# Edits at the Interface Between a Minibinder and a HAD-Family Hydrolase

The target is a hydrolase of the haloacid dehalogenase (HAD) superfamily, subfamily IIB, Cof subfamily; the sequence shown may be one domain of it.

Target sequence: MVYRLLALDIDGTLLSSNNRLDRQTKDAIQYAQKKGVIVTLVSERHFHSAAKVARALRLTKPIITHSGAFVSSSMDDPVYTSKIDHSVLMQLAEFLETYPCQIQMSHERLSISNRPHQKNLIAKMTIGMNEPLFYPVTYVDSLSQYLLENYEGATDVKVKLQDTKVVDDLEHALSDYFPSIDAWRTAPDSLTLVRQGTSKFNGLLFFAGQLGIPLHEIVAVGDGIEDTEMIEKCGLGVATRNAPADVKAKADWVTRSNDMDGVAYMVREVFRKQIRVH

Starting minibinder sequence: MSKKRRRRRKKLYARAFEAIIALLIRSASKKNKKERRELKKIFREVKRNKRGYSVRLLKRLIKIAKKSFDNPRFIKFVIKQLRRMIRRVLRERR

Co-folded model of the target and the binder:
């Protein structure tokens, strides 16, 4: 079997628990690239943050970012975007503002967040959303009022609820009343909202389609629930050992953990006997 | 406010209203086909910009909304949106 595309999650997969990119991993990725394998990233990170990892790995092709909502080599000329339409976003913001929550809307260039209800919540919410603060965040009193003057859509909306008792209520309401939105629980008190059909897998599928690469020639590596679809549907689905049991059950292979060079190990095992791809 | 900003804001409110009607159509009782057909006719008339929103239409939509959704918080949200639209219509007639 010849694999032409290697798709890698970043957090919990490519990076160690200390957010480090180990030399062994860099060397393994360069090895795959020298064999002619296209390497890309498939990440929930915004583009600016993910691009730093892509540069450290010397990747030359577009990367899939914002949980599949933004596929690009650069900030300015995306191959693919999937954004919540502004009119939907306006309704969504007004509805979310009826809950006691922090709301962060993002697109490729910046995020806009409402001010937290409690002191010091901003620092906790930014860190608790699993994203380093590399990326400008503008704070406003009301997102729905901000949207009256700012007409861009959003790649995603992240919501952190102060009262976890109402998370299920919000999740059900979004499912019932916002059919153009997909939402999932990212933490006990947090939801991520995207345009319906936005996923890491769908971003990868679009990118691979542009290259003429069928799913059976793709190796997908991940550790999270958001990675499950690409792990299940690609030709070789690989989970790191640190992944939840449900994700590992869907994988064709469970490699070592992210702290034990799991990506480096699996890449060398998969590509060592493979002929160079042209 | 510039003409471009005013035009965009007017379109924004029109699209928000269309979204509310679409939700009511989707959520109306499955056994109430007559009400659903009426809502679809209203949606087409509004979308064709025949006359924007009337106070009578908006008050009728409030009555429908109260019985169309299972979530009390969402009902209050929709009614608040519709009442805001009524206030806007009344201001514009002055």
């Amino acid at each position: 079997m010849v694999y032409r595309l290697l798709a890698l999650d970043i957090d919990g997969t490519l990076l160690s628990s200390n957010n480090r990119l180990d030399r062994q991993t860099k060397d393994a990725i360069q090895y795959a690239q020298k064999k002619g394998v296209i390497v890309t990233l498939v990440s929930e990170r915004h583009f600016h943050s993910a691009a730093k990892v892509a540069r450290a790995l010397r990747l030359t092709k577009p990367i899939i970012t914002h949980s599949g909502a933004f596929v690009s080599s650069s900030m300015d000329d995306p191959v693919y975007t999937s954004k919540i339409d502004h009119s939907v976003l306006m309704q969504l913001a007004e509805f979310l503002e009826t809950y006691p929550c922090q709301i962060q809307m993002s697109h490729e260039r910046l995020s806009i967040s409402n001010r937290p209800h409690q002191k010091n919540l901003i620092a906790k919410m930014t860190i608790g959303m699993n994203e380093p603060l590399f990326y400008p965040v503008t704070y406003v009193d009301s997102l729905s009022q901000y949207l009256l003057e700012n007409y861009e859509g959003a790649t995603d909306v992240k919501v952190k609820l102060q009262d976890t008792k109402v998370v299920d209520d919000l999740e059900h309401a979004l499912s019932d009343y916002f059919p153009s939105i997909d939402a999932w629980r990212t933490a006990p008190d947090s939801l991520t909202l995207v345009r319906q059909g936005t996923s890491k897998f769908n971003g990868l599928l679009f990118f691979a389609g542009q290259l003429g690469i069928p799913l059976h020639e793709i190796v997908a590596v991940g550790d999270g629930i958001e990675d499950t679809e690409m792990i299940e549907k690609c030709g070789l689905g690989v989970a790191t050992r640190n992944a939840p049991a449900d994700v590992k059950a869907k994988a064709d292979w469970v490699t070592r953990s992210n702290d034990m060079d799991g990506v480096a190990y699996m890449v060398r095992e998969v590509f060592r006997k493979q002929i160079r791809v042209h | 406010m510039s003409k471009k900003r005013r035009r965009r804001r007017k379109k924004l409110y029109a699209r928000a209203f269309e979204a509310i009607i679409a939700l009511l159509i989707r959520s109306a009782s499955k056994k109430n086909k007559k009400e659903r057909r009426e809502l679809k006719k209203i949606f087409r008339e509004v979308k064709r910009n025949k006359r924007g929103y009337s106070v009578r239409l908006l008050k009728r939509l409030i009555k429908i909304a109260k019985k169309s959704f299972d979530n009390p918080r969402f009902i209050k949200f929709v009614i608040k949106q519709l009442r805001r639209m009524i206030r806007r219509v009344l201001r514009e007639r002055r």

Every structure and every outcome described here was computed; nothing was measured in an assay.

## Helix 1 and the Glu94 contact

Round 1 made two edits to the starting design, Y13F in helix 1 and R84K in helix 4. The pair is predicted to strengthen binding, and it became the template. The binder's Tyr13 had packed on the target's Leu148, and Phe13 kept no steady contact there. At position 84, Arg and Lys alike formed a salt bridge with the target's Glu94, as expected of two positively charged side chains. The contacts do not show where the gain came from, and the two edits were not separated.

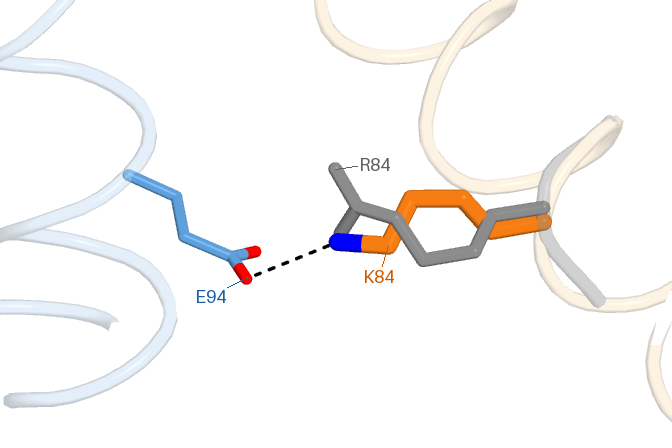
Close-up of R84K beside the target's Glu94, with the old side chain gray, the new one orange and the target blue. These views use one predicted model apiece and draw its polar contacts as dashes; the text goes by what most predictions agree on, which may be fewer bonds.

Round 2 combined R5H and R8V in helix 1 with D70Q and N71R in the loop before helix 4. Predicted affinity fell sharply, so the template stayed as it was. Before the edits, the binder's Arg5 paired with the target's Glu149, Arg8 packed on Tyr151, Asp70 made a backbone hydrogen bond to Tyr177, and Asn71 hydrogen-bonded to Asp169 while packing on Tyr177. With all four replaced, the model no longer placed the binder with confidence. Giving up most of the positive charge opposite Glu149 may have contributed, but four simultaneous edits cannot be untangled.

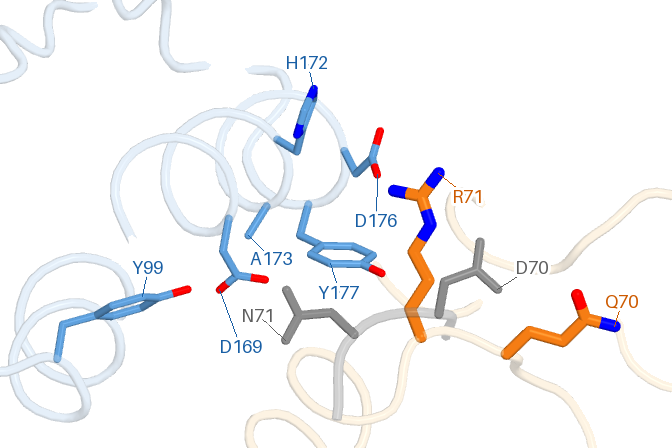
Close-up of N71R and D70Q, laid onto the earlier design's pose, near the target's Asp169, Ala173 and Tyr177.

Round 3 tested R8K, R9Q, R26D and K84R together. This set, too, is predicted to weaken binding by a large margin, and it was not carried forward. In the template, the binder's Arg9 packed on the target's Leu148 and formed a salt bridge with Glu149, while Arg26 hydrogen-bonded to the backbone of Asp176. No reliable placement emerged for the variant. One plausible factor is R26D, which set a negative charge near the target's acidic Asp176, though the other three edits may share the blame.

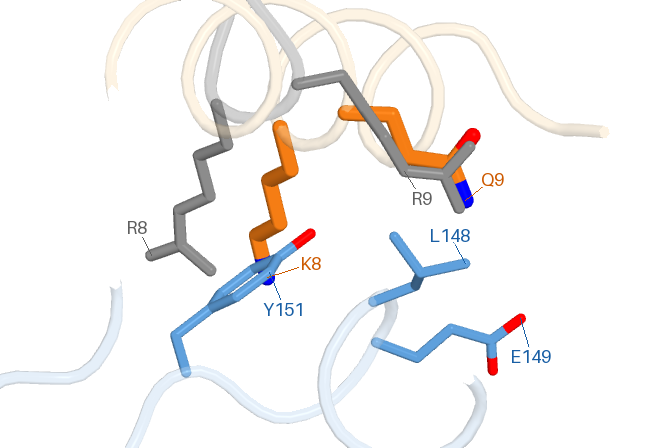
Close-up of R9Q and R8K near the target's Leu148, Glu149 and Tyr151.

## From Thr98 to Glu149 and back to Glu94

Round 4 was a single edit, R73H, at the start of helix 4. Predicted affinity was lower, though not drastically, and the template was kept. Arg73 had hydrogen-bonded to the backbone of the target's Thr98 and packed on Thr98 and Tyr99. His73 did all of this and added a hydrogen bond to the Thr98 side chain. Nearby, the binder's Asn71 gave up its packing on Tyr177 and gained a hydrogen bond to Tyr99. On balance, these contacts do not explain the decline.

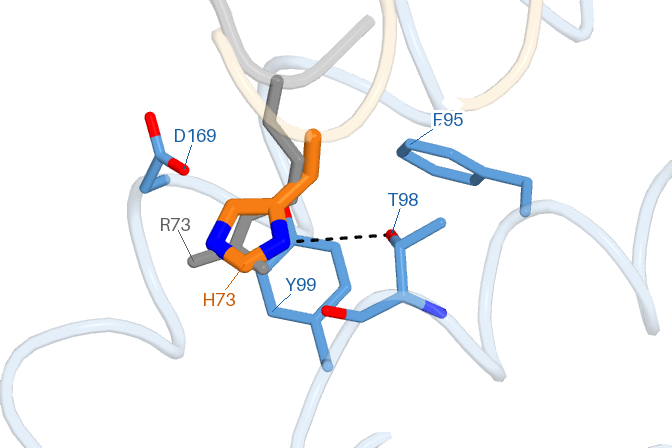
Close-up of R73H near the target's Thr98 and Tyr99.

Round 5 paired R5Y in helix 1 with Q81N in helix 4. The result was a much weaker predicted interaction, and the template did not change. Asn81 still hydrogen-bonded to the target's Glu94, just as Gln81 had. Tyr5, by contrast, kept only a marginal contact with Glu149, where Arg5 had formed a salt bridge, and the neighboring Arg9 lost its contacts with Leu148 and Glu149 as well. An uncharged Tyr cannot replace the charge pairing of Arg, which probably mattered here, although Q81N was never tested alone.

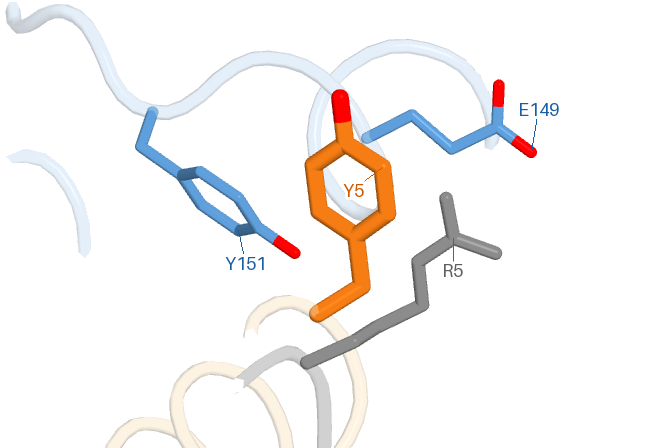
Close-up of R5Y near the target's Glu149 and Tyr151.

Round 6 brought together R9L, Q81S, L82S and K84R. Binding is predicted to be far weaker, and none of the four was kept. The template's Arg9 served both Leu148 and Glu149 on the target, Gln81 and Lys84 both engaged Glu94, and Leu82 had no steady contact. The variant had no dependable pose from which new contacts could be read. Leu9 could still offer a nonpolar surface to Leu148 but no charge to Glu149, a likely cost, if not necessarily the only one.

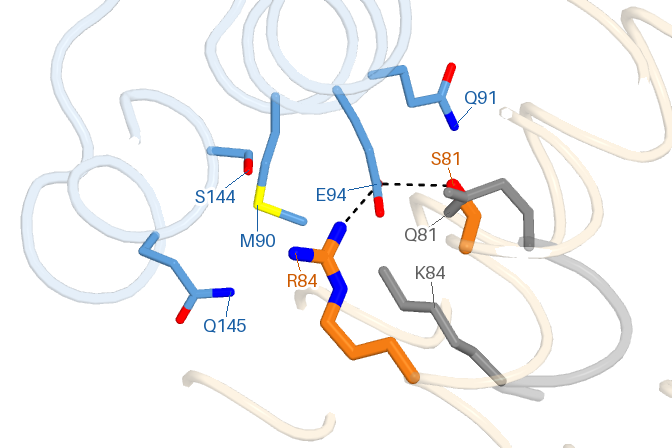
Close-up of K84R and Q81S near the target's Gln91 and Glu94.

## The nonpolar contacts and the turns

Round 7 joined L23F in helix 1 to F77Y in helix 4. Predicted affinity dropped steeply, and the template remained in place. The binder's Leu23 had packed on the target's Tyr177, and Phe77 on Glu94 and Phe95. Neither new side chain could be assigned trustworthy contacts. Tyr77 carries a polar hydroxyl into a site that includes the nonpolar Phe95, which may be unfavorable, but L23F could equally be responsible.

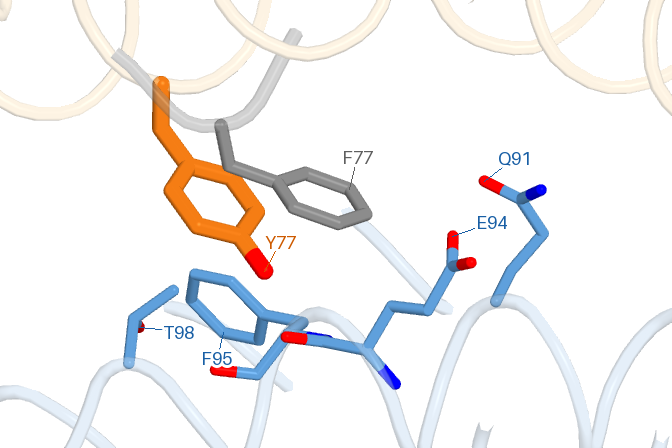
Close-up of F77Y, laid onto the earlier design's pose, near the target's Gln91, Glu94 and Phe95.

Round 8 changed only one residue, F74L in helix 4. On its own, this edit is predicted to weaken binding greatly, and it was set aside. Phe74 had packed on the target's Phe95 and Tyr177; with Leu74, the model lost confidence in the binder's position. Leu is nonpolar like Phe but has no aromatic ring, and in this template that difference may have been costly.

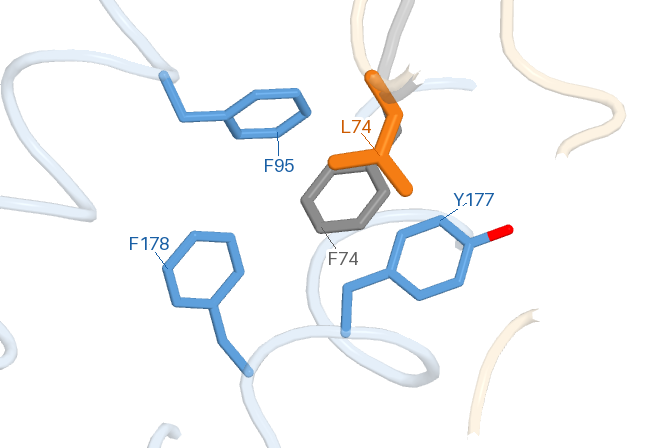
Close-up of F74L near the target's Phe95, Tyr177 and Phe178.

Round 9 introduced R9F and R73M at once. The predicted loss was again large, so the template carried on unchanged. Arg9 had been bound to Leu148 and Glu149, and Arg73 to Thr98 and Tyr99. The variant's contacts could not be read with any certainty. Phe and Met are both uncharged and cannot form the polar interactions that the two arginines made, which offers a reasonable explanation for the pair but not for either edit alone.

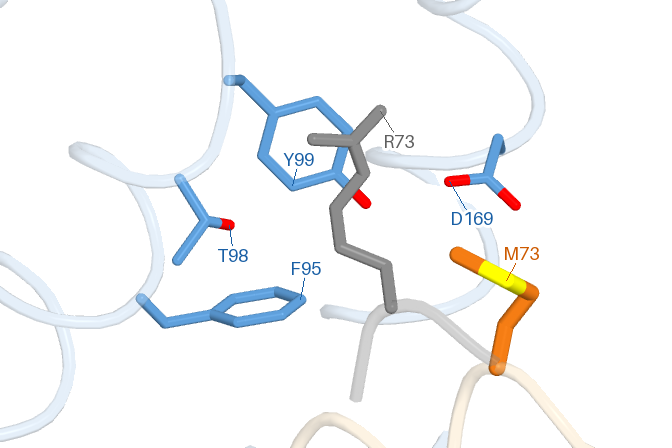
Close-up of R73M, laid onto the earlier design's pose, near the target's Thr98 and Tyr99.

Round 10 placed N32Y in a binder loop. Predicted affinity was far lower, and Asn32 was retained. Asn32 had no steady contact with the target, so no interface interaction accounts for the result. Tyr is much larger than Asn and may have disturbed the binder itself, but the model gave no confident pose to confirm this.

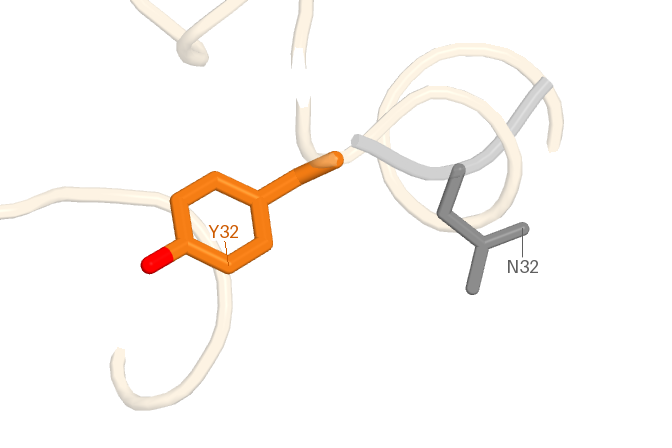
Close-up of N32Y, laid onto the earlier design's pose, with no target residue near enough to draw.

## Tyr151, Thr98 and Tyr177

Round 11 made four edits together: R5K, R8Y, R73H and F74L. The combination is predicted to strengthen binding, and it became the new template. Lys5 packed on the target's Tyr151 in place of Arg5's salt bridge with Glu149. Tyr8 kept the contact with Tyr151 and added packing and a hydrogen bond to His86. His73 again engaged Thr98 and Tyr99, and Leu74 packed on Phe95, Ala173 and Tyr177. Arg9 also gained hydrogen bonds to Tyr151 and to the backbone of Leu148, while Asn71 lost its contacts with Asp169 and Tyr177. R73H and F74L had each lowered the prediction alone, so their effect seems to depend on the surrounding sequence. Tyr8, both aromatic and able to hydrogen-bond, suits His86 and Tyr151, but no single edit can be credited.

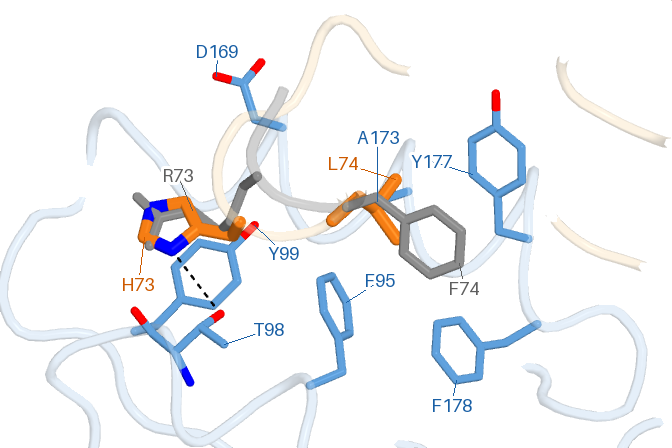
Close-up of R73H and F74L near the target's Phe95, Thr98, Ala173 and Tyr177.

Round 12 reversed one of those changes with H73R. Binding is predicted to be much weaker, and His73 stayed in the template. Arg73 kept the hydrogen bond to the backbone of the target's Thr98 and the packing on Tyr99, but lost the bond to the Thr98 side chain and the packing on that residue. Elsewhere, Lys5 gained a salt bridge with Glu149, while Arg26 and Phe69 lost their packing on Tyr177. The lost contacts may outweigh the one gained.

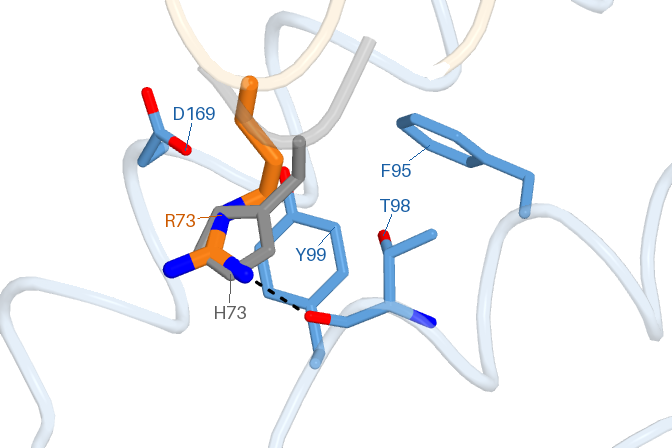
Close-up of H73R near the target's Thr98 and Tyr99.

Round 13 tested F69V in the loop before helix 4. The edit is predicted to cost a great deal of affinity, and it was rejected. Phe69 had packed on the target's Tyr177, and no settled pose was found with Val69. Val is smaller and lacks an aromatic ring, so it probably covers Tyr177 less well.

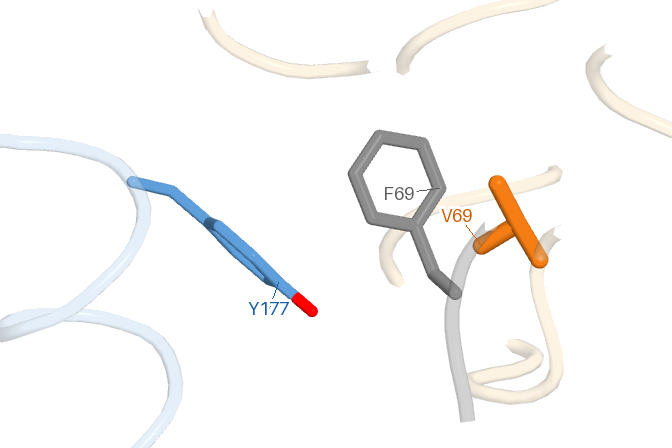
Close-up of F69V beside the target's Tyr177.

## Leu148, Asp176 and Glu94

Round 14 trimmed one helix 1 side chain with R9A. Predicted affinity was plainly lower, and Arg9 was kept. Arg9 had packed on the target's Leu148, paired with Glu149 and hydrogen-bonded to Tyr151 and to the backbone of Leu148. Ala9 made no steady contact at all. A small, uncharged side chain can supply none of those polar interactions, which fits the decline.

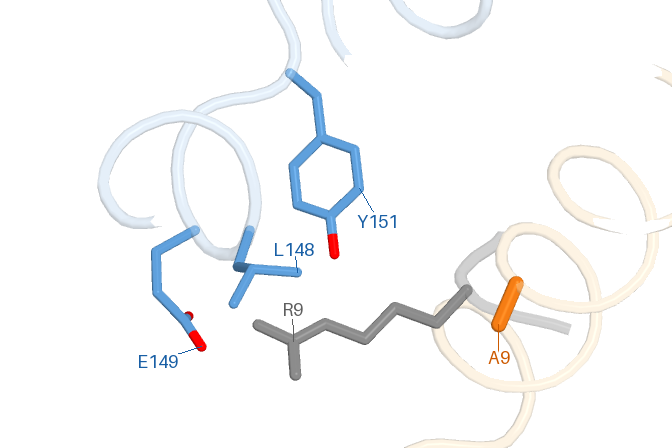
Close-up of R9A near the target's Leu148, Glu149 and Tyr151.

Round 15 combined L12M in helix 1 with L74E in helix 4. The predicted loss was severe, leaving the template untouched. Leu12 had packed on the target's His86 and Ser87, and Leu74 on Phe95, Ala173 and Tyr177. The variant's placement was too uncertain to show what replaced them. Glu74 would bring a negative charge to a largely nonpolar site, a probable problem, although L12M was not tested separately.

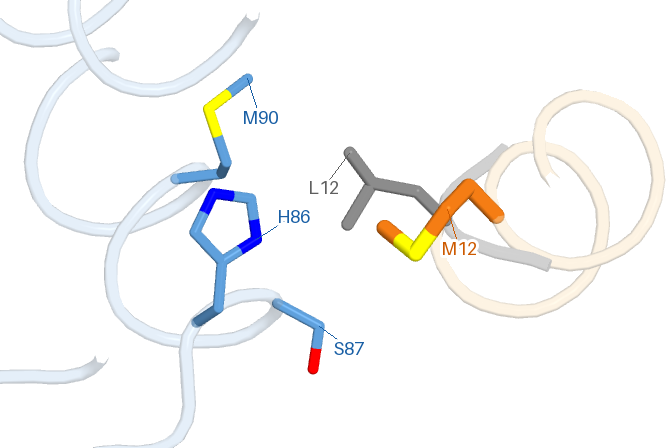
Close-up of L12M, laid onto the earlier design's pose, near the target's His86, Ser87 and Met90.

Round 16 grouped R26V and K30V in helix 1 with H73F and Q81S in helix 4. Together they are predicted to weaken binding greatly, and the template held. Val26 still packed on the target's Tyr177 but lost the hydrogen bond to the backbone of Asp176, and Val30 lost Lys30's salt bridge with Asp176. Phe73 packed on Thr98, Tyr99 and Pro100, with a hydrogen bond to Thr98 from its own backbone, while Ser81 scarcely met Glu94. Removing two positive charges near Asp176 is a likely contributor, but the edits were not separated.

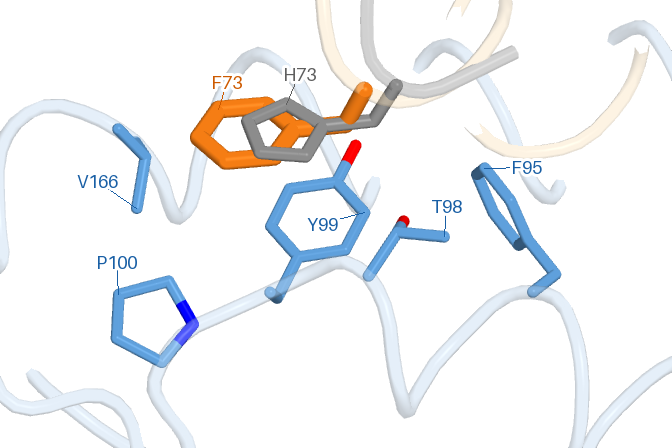
Close-up of H73F near the target's Thr98, Tyr99 and Pro100.

Round 17 made Q81S alone. It is predicted to strengthen binding, and the edit was carried forward. Gln81 had hydrogen-bonded to the target's Glu94, whereas Ser81 made no steady contact with the target. The contacts therefore do not explain the improvement.

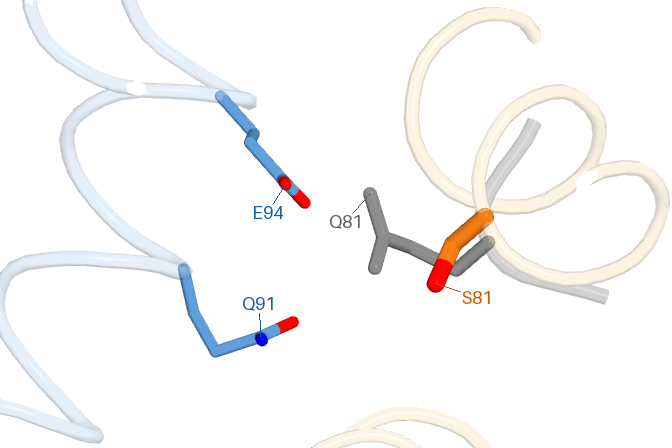
Close-up of Q81S near the target's Gln91 and Glu94.

## The assembled interface

The design from round 17 is the overall best, with a predicted affinity far higher than that of the starting design.

Final minibinder sequence: MSKKKRRYRKKLFARAFEAIIALLIRSASKKNKKERRELKKIFREVKRNKRGYSVRLLKRLIKIAKKSFDNPHLIKFVIKSLRKMIRRVLRERR

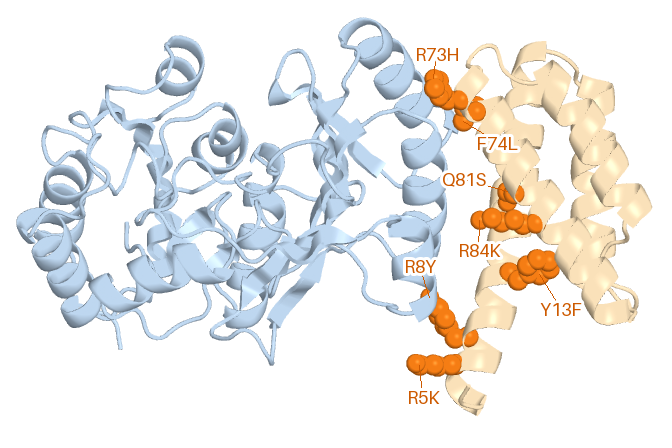
The whole final complex, with the target pale blue, the binder pale orange and the side chains that differ from the start shown as orange spheres.

## What this target wants from a binder

At the target's Leu148, Glu149 and Tyr151, the predictions favor Arg at binder position 9. Every replacement tried there lowered predicted affinity, and Ala did so on its own. Lys5 and Tyr8 belong to the best design, but they arrived together with other edits, so their separate value is unknown.

Around Tyr177, Phe69 is favored over Val. Position 74 calls for a nonpolar side chain: Phe served in the early template and Leu in the later one, while Glu appeared only in a failing pair. Near Asp176, the predictions favor keeping Arg26 and Lys30 and avoiding acidic or uncharged replacements, though these were tested only in groups.

At Thr98 and Tyr99, the better choice at position 73 depends on its surroundings, with Arg preferred in the early template and His in the later one. Opposite Glu94, a positive charge at position 84 is consistent with the best designs. Ser81 is favored in the final setting despite its lost contact, and Asn32 is best left alone even though it touches nothing on the target. A count of contacts is therefore an incomplete guide, and an edit is best judged in the sequence that will carry it.